Mutating a minibinder against an IrrE N-terminal-like domain-containing protein

The target was an IrrE N-terminal-like domain-containing protein.

Target sequence: MRLSDETYEEIKQAVADMFVDYDIKGVPLCAFEVATKIGMTVMPYSALDSATWLKAVGYSEDGYSIETNEGEWIIYYNDEDKDYSRINQTIMHEVGHYVLGHIEEGEVEEAEAKFFAKYALASPPLIHNMKKEQTTENVMEAFDIGYMAACYALQYYRKWMKYGEREYVSYEIQILEQLEIEVA

Starting binder sequence: MSIEEEIEEELEKLSLDELIDALDDFLKEAIKLSKSGNSSAKPIAEQIKSVFERVVKILDDDDDDDDDFDDDSLREFLITQLTKFIEQFIKSKQ

In silico complex, binder last:
Amino acid sequence: MRLSDETYEEIKQAVADMFVDYDIKGVPLCAFEVATKIGMTVMPYSALDSATWLKAVGYSEDGYSIETNEGEWIIYYNDEDKDYSRINQTIMHEVGHYVLGHIEEGEVEEAEAKFFAKYALASPPLIHNMKKEQTTENVMEAFDIGYMAACYALQYYRKWMKYGEREYVSYEIQILEQLEIEVA
Amino acid sequence: MSIEEEIEEELEKLSLDELIDALDDFLKEAIKLSKSGNSSAKPIAEQIKSVFERVVKILDDDDDDDDDFDDDSLREFLITQLTKFIEQFIKSKQ
């Protein structure tokens, strides 16, 4: 699903705000640390009792999040059948739902959370300032993401290079400064 | 019912997103087997990477082009490719 241009800009700003507001640091980004700094609880499927586990796996093979009656936000993720880069992406996706204020489930909310996670993990300004050549393999290594995620990130980066502004926009500067990345 | 038909029948139950996730999982398995010495797994991994690059381009371009590639057409493409890769893997272990 394609979102409006304005929605994409809002999500990028939300990612930058999250980095600054919660003092997020580090590349590659650790979604566990991000969730913890925001105040979310992260719970692996393997720690659930059998009844809860069955419900969780039946609901989502990867993970999901809920808000408790006490206002606690809990991310559940499948740690038994997924590698780290996939788990990291799943947790960041759920962080996206929280940061973007998603109340209801829907195709739009899923598309927004997917873009949020992709941008948070490997945005074009981060790729632009890599020390190594921007190949799919190097992007995978630099950002600890899967092959498809790296393909997407590079294609998005190439569009950013072709159609983007000559100078960084405000949310891009926020991200680079927060992560202490020197720009040319 | 052939193994091919059984594979396709199971894949038809998956959403577009689930098919993409399955392709990613299959790539990871192919890479793992290639590193452990399965000589047939490396060409499969390279083919899967090529499919991924095409899928990313299609998802990114279909809103802007006259060559609209709807979700059903992309699902059919992925089902065909995954069925092919799964069959190749089964044969490579024989």

Every structure and every effect on binding described here was predicted by computation, and none was measured.

The first step made D21N and F69Y in the binder, and the modelled interface improved. Binder D21 had formed a salt bridge with target R86, but it also lay near the like charge of target D62. Neutral asparagine still rested against the arginine and hydrogen-bonded to the aspartate, plausibly turning a repulsion into an attraction. Loop position 69 had no lasting target contact with either side chain. Both mutations entered the template, the best design so far, on which each new step was built.

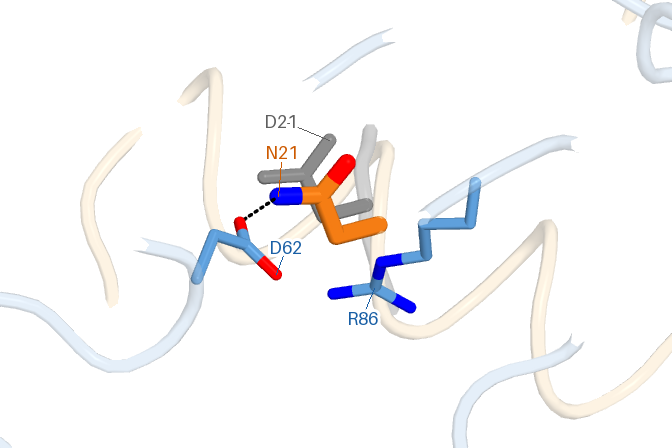
D21N beside target D62 and R86, with the old side chain in gray, the new one in orange and target residues in blue. Throughout, dashed lines are the polar contacts of just the one model drawn; only those that persist from model to model count as bonds in the text.

K49R and V56M, both in helix 3, ranked far worse and were discarded. Binder K49 had paired with target E137 and leaned on target Y147, while V56 nestled among target M148, C151, Y152 and Q155. A long methionine may have overfilled that site, but the mutant could not be placed reliably on the target, so this remained a guess.

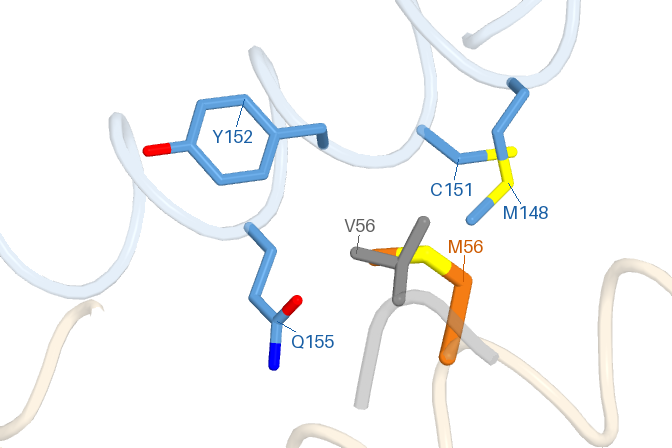
V56M with target M148, C151, Y152 and Q155.

The combination of K28D, D60E and D62E was predicted to impair binding, and the template stood. K28 in helix 2 had formed a salt bridge with target D83, and binder D60 and D62 in helix 3 had each paired with target K159. No dependable arrangement emerged for the mutant. Reversing the charge opposite target D83 was a reasonable suspect, although lengthening the two acids could also have disturbed their geometry.

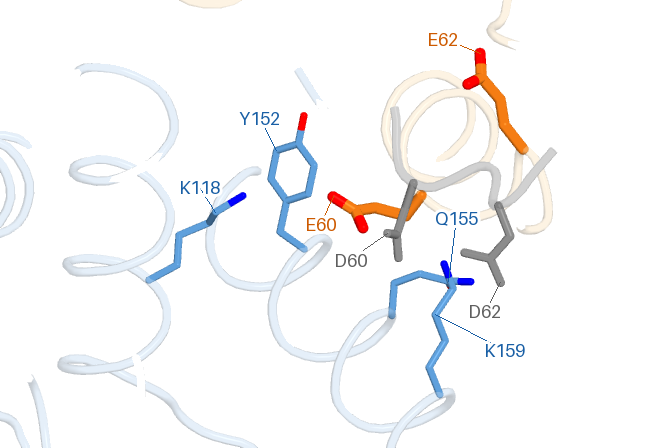
Binder D60E and D62E with target K118, Y152, Q155 and K159.

With N21W and V56A, the design ranked better and became the template. Tryptophan gave up the hydrogen bond to target D62 and lay against target R86 and Q89, whose long side chains can accommodate a broad ring. Alanine kept contact with target M148 and C151 and made a backbone hydrogen bond to target Q155, while binder D60 lost its bond to that glutamine. Binder D24 also gained a hydrogen bond to the backbone of target Y147. A smaller residue at 56 may have let the helices settle closer, but the two mutations were not separated.

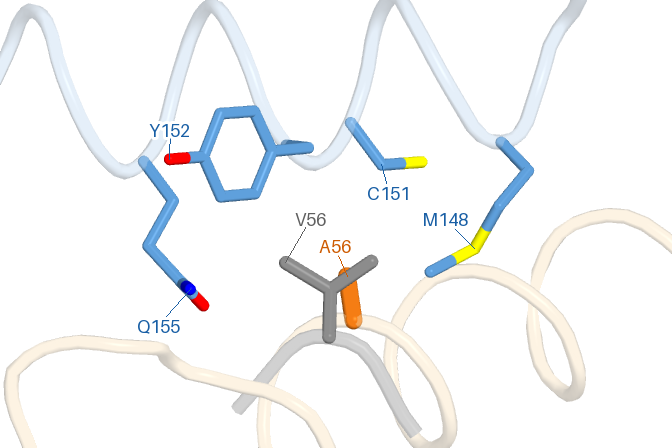
V56A with target M148, C151, Y152 and Q155.

L27Y, made alone in helix 2, was predicted to stabilize the complex and was kept. Leucine had touched target Y147, and tyrosine retained that contact while reaching target M140. The larger ring probably covered this nonpolar patch more fully, enough to outweigh the loss of a hydrogen bond between binder E53 and target Y147.

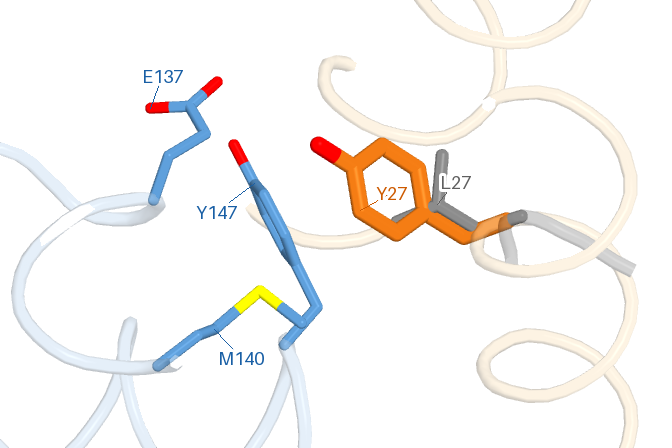
L27Y with target E137, M140 and Y147.

Pairing W21N with F52Y made the modelled interface deteriorate sharply, and neither was retained. W21 had rested on target R86 and Q89, and F52 on target Y147 and M148. The mutant's position was too uncertain to read contacts from. Tyrosine adds a hydroxyl that is costly to bury without a partner, which offered one explanation, and the missing tryptophan ring offered another.

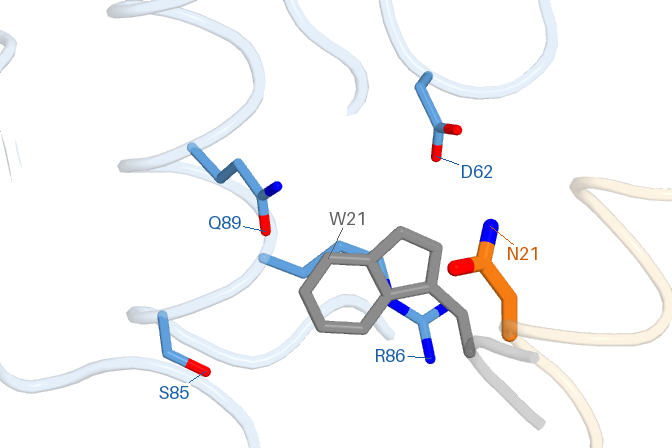
W21N with target D62, S85, R86 and Q89.

W21N was next combined with D65G, and the design ranked far worse, leaving the template unchanged. Asparagine recovered the hydrogen bond to target D62 but lost touch with target Q89, and the backbone bond from binder A56 to target Q155 disappeared. Loop position 65 had no persistent contact before or after. The contacts pointed toward position 21, though glycine could have acted by loosening the loop.

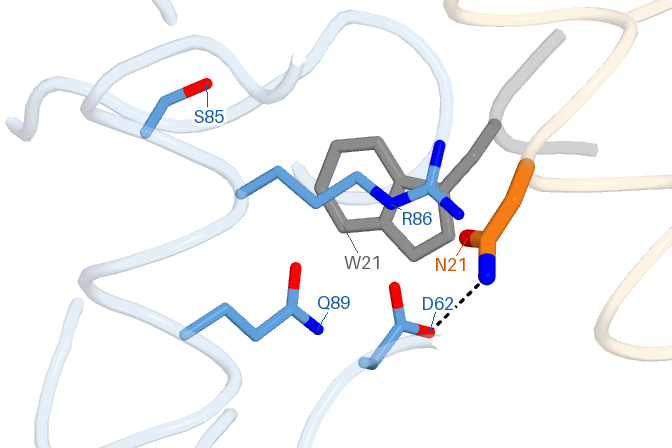
W21N shown among target D62, S85, R86 and Q89.

A step combining W21N, D63E and D64S was predicted to destabilize the complex greatly and was dropped. At the end of helix 3, E63 gained a salt bridge with target K159 and a backbone hydrogen bond to target R2, which S64 only grazed. However, position 21 again lost target Q89, A56 lost its bond to target Q155, and Y27 parted from target M140. The new polar contacts apparently could not offset losses spread across both helices.

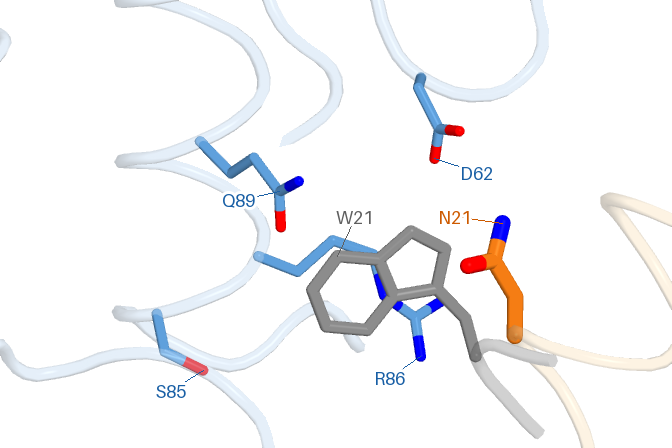
Target D62, S85, R86 and Q89 around the W21N mutation.

D24T, K28R and F52M together ranked far worse and were not carried forward. In the template, D24 hydrogen-bonded to the backbone of target Y147, K28 engaged target D83 and S85, and F52 lay on target Y147 and M148. The mutant had no trustworthy placement. Even substitutions that preserve charge or hydrophobicity alter shape, and any of these three might have spoiled the fit.

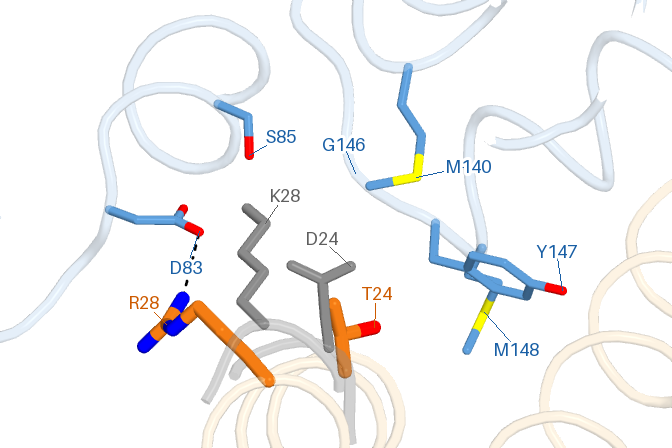
K28R and D24T with target D83, S85, M140, G146, Y147 and M148.

When F52Y was joined by K57E, binding was predicted to be severely impaired, so the template stayed. K57 in helix 3 had only brushed target Q155, whereas F52 sat against target Y147 and M148. This made the added hydroxyl the likelier cause, although no reliable complex was available to show it.

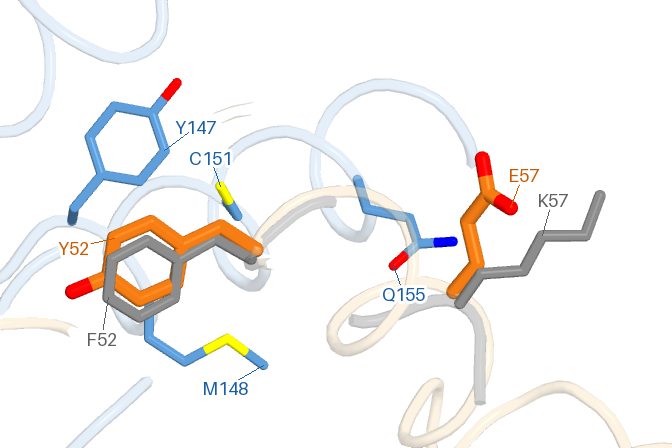
F52Y and K57E with target Y147, M148, C151 and Q155.

F52Y with D64S also ranked far worse and was set aside. Binder D64 had no regular target contact to lose, and once more the mutant's placement was unresolved. All three designs containing Y52 had now fared badly with different companions, suggesting that the surface at target Y147 and M148 preferred a ring without a polar tip.

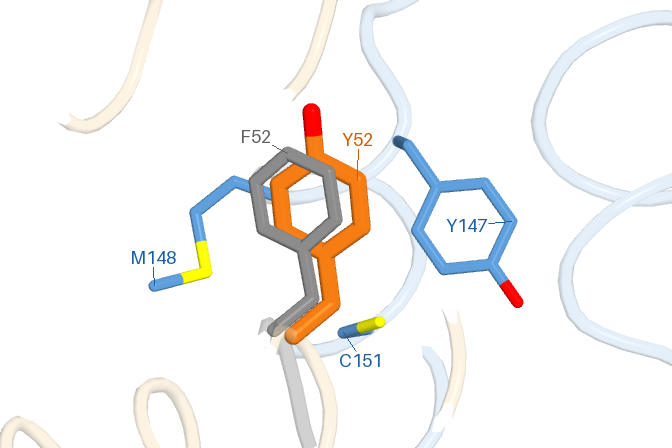
F52Y with target Y147, M148 and C151.

The next step brought together K49Y, K57E and D64S, and the modelled interface improved. Tyrosine exchanged the lysine's contacts with target E137 and Y147 for a hydrogen bond to target T136 and packing against target T136 and C151. E57 and S64 made only glancing contact with target Q155 and R2, respectively. Nearby, binder D24 gained a hydrogen bond to the backbone of target M148, while Y27 lost target M140. All three mutations were kept. Since K57E and D64S were tolerated here, suspicion of F52Y in the preceding steps grew.

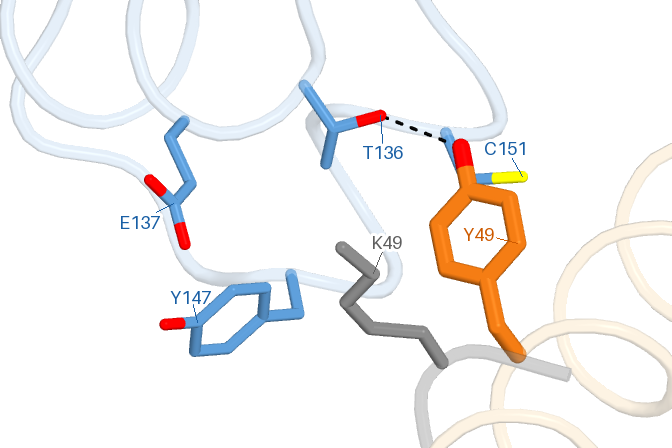
K49Y with target T136, E137, Y147 and C151.

The reversion Y49K, made with D60V, was predicted to improve binding and supplied the new template. K49 regained target E137 and Y147. Valine surrendered the aspartate's salt bridge with target K159 but fitted against target Y152, Q155, Y156 and K159, where aromatic rings and the carbon stems of polar side chains suit a nonpolar residue. The binder shifted, bringing L59 onto target Y152, D61 into a salt bridge with target K159, and E57 into a backbone hydrogen bond with target Q155. The gain plausibly came from adding packing while a neighbor took over the charge pairing, although D60V was not tested alone.

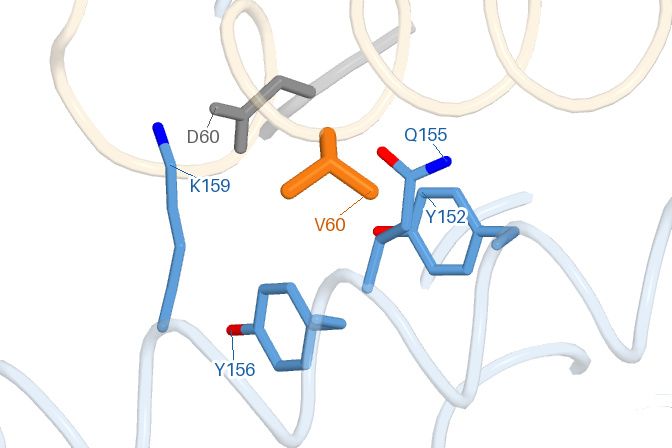
D60V with target Y152, Q155, Y156 and K159.

E18D and D66N left the ranking essentially unchanged and were not adopted. Position 18 in helix 2 had no sustained target contact with either acid, and N66 in the loop merely skimmed target R2. Little had been gained or lost at the interface.

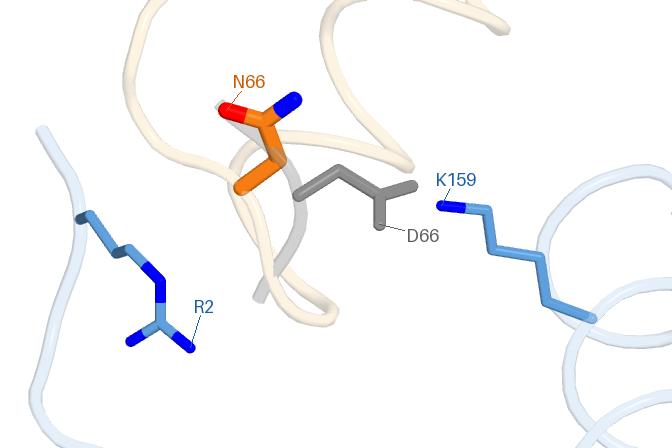
D66N with target R2 and K159.

After V60R and D62E in the binder, the modelled interface deteriorated greatly, and both were rejected. Arginine lost the valine's packing and scarcely reached target Q155. Binder D62 had hydrogen-bonded with target M1 and R2, whereas E62 formed a salt bridge with target R2 and touched target Y156. The binder moved, losing the backbone bonds from E53 and E57 to target Q155 and the pairing of D61 with target K159. A long, positive side chain probably fitted poorly beside that lysine, though D62E, now present in two unfavorable steps, may have contributed.

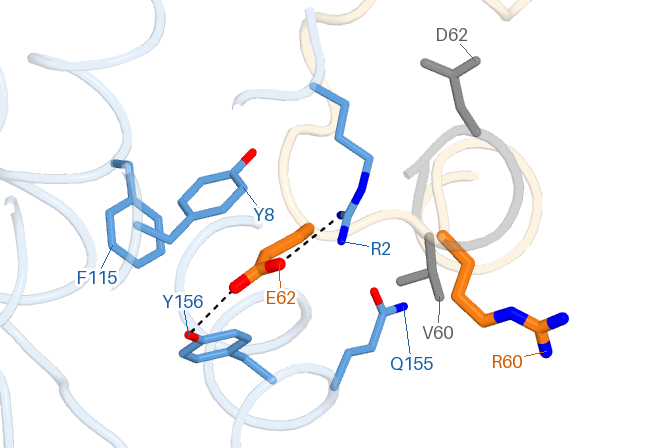
Binder D62E and V60R with target R2, Y8, F115, Q155 and Y156, the old binder superimposed on the new pose.

W21N on its own ranked about the same, and the template kept its tryptophan. By this stage W21 touched only target R86. Asparagine preserved that contact and added a hydrogen bond to target D62, apparently an even trade. The earlier large losses therefore could not simply be assigned to W21N: the accompanying mutations may have mattered, or tryptophan may have counted for more before the binder shifted.

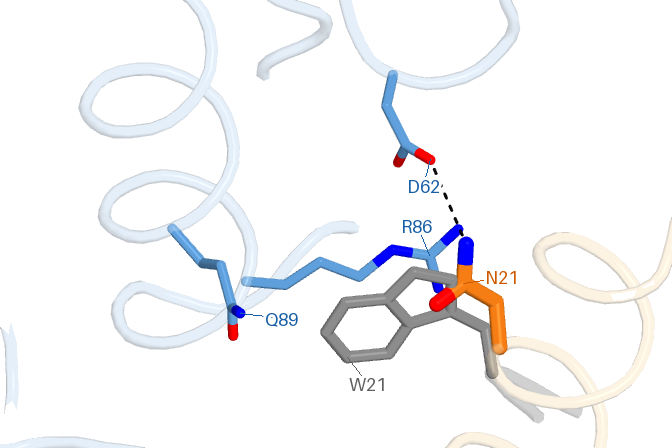
W21N with target D62, R86 and Q89.

A30Q and D65G were predicted to stabilize the complex, and both were carried forward. Position 30 in helix 2 made no consistent target contact, and loop position 65 only grazed target R2 before and after, so the contacts did not explain the gain. D65G had earlier belonged to a far worse design, a reminder that a combination's outcome need not hold for each member.

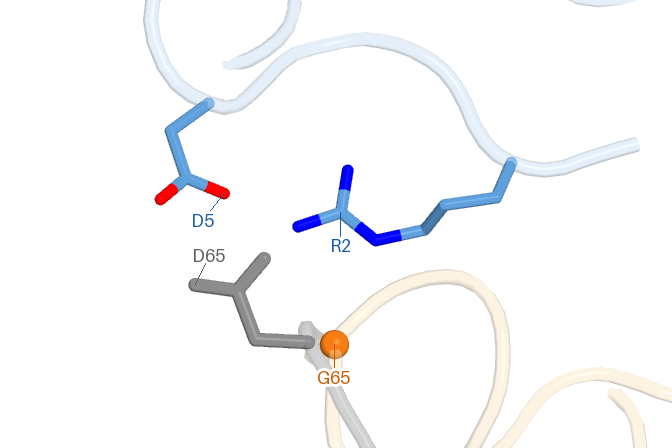
D65G with target R2 and D5.

D17G with V55M ranked worse, and the template was retained. Glycine removed the salt bridge from binder D17 to target K114 and may also have weakened helix 2. Methionine touched target M148 as valine had, but the backbone bonds from E53 and E57 to target Q155 were lost. Either the missing charge or the extra bulk on helix 3 could have been responsible.

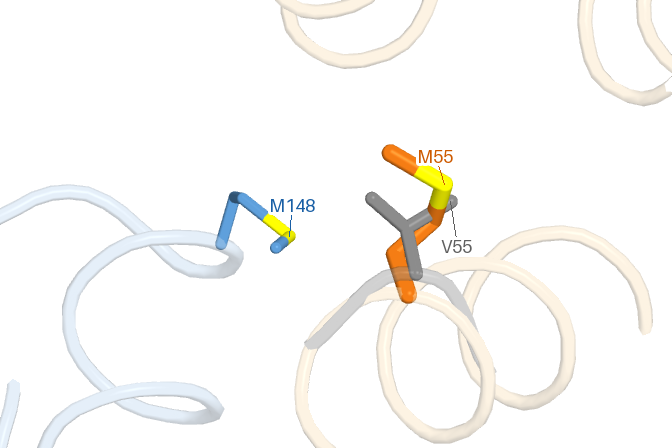
V55M with target M148.

The best design overall was the template produced by A30Q and D65G. It ranked far better than the start and had a confidently predicted interface. Its net mutations were D21W, L27Y, A30Q, V56A, K57E, D60V, D64S, D65G and F69Y.

Final binder sequence: MSIEEEIEEELEKLSLDELIWALDDFYKEQIKLSKSGNSSAKPIAEQIKSVFERVAEILVDDDSGDDDYDDDSLREFLITQLTKFIEQFIKSKQ

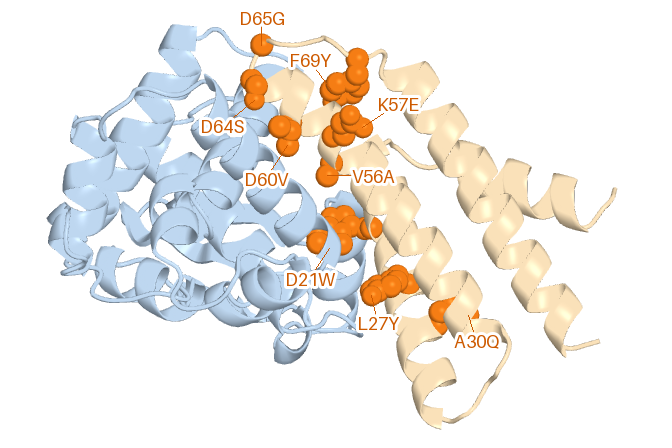
The whole final complex, with the target in pale blue, the binder in pale orange and side chains that differ from the start as orange spheres.

The predictions favored a nonpolar face on binder helix 3, laid along the target helix from Y147 to K159. This meant phenylalanine at 52 against target Y147 and M148, a small residue at 56 against target C151 and Y152, and aliphatic side chains at 55, 59 and 60. On helix 2 they favored tyrosine at 27 beside target Y147, the only gain traced to a single mutation. Position 21, facing target R86, accepted either tryptophan or asparagine in the later template, and both avoided placing an acid near target D62.

Around this core, the favored design matched the target's charges. Binder acids at 17, 25 and 63 met target K114, R86 and K118, respectively, those at 61 and 66 met target K159, and binder lysines at 28 and 49 met target D83 and E137, although tyrosine was also accepted at 49. The predictions argued most consistently against tyrosine at 52. More tentatively, since each was seen in just one combination, they disfavored methionine at 55 or 56, arginine at 60, an acid at 28 and the loss of the acid at 17.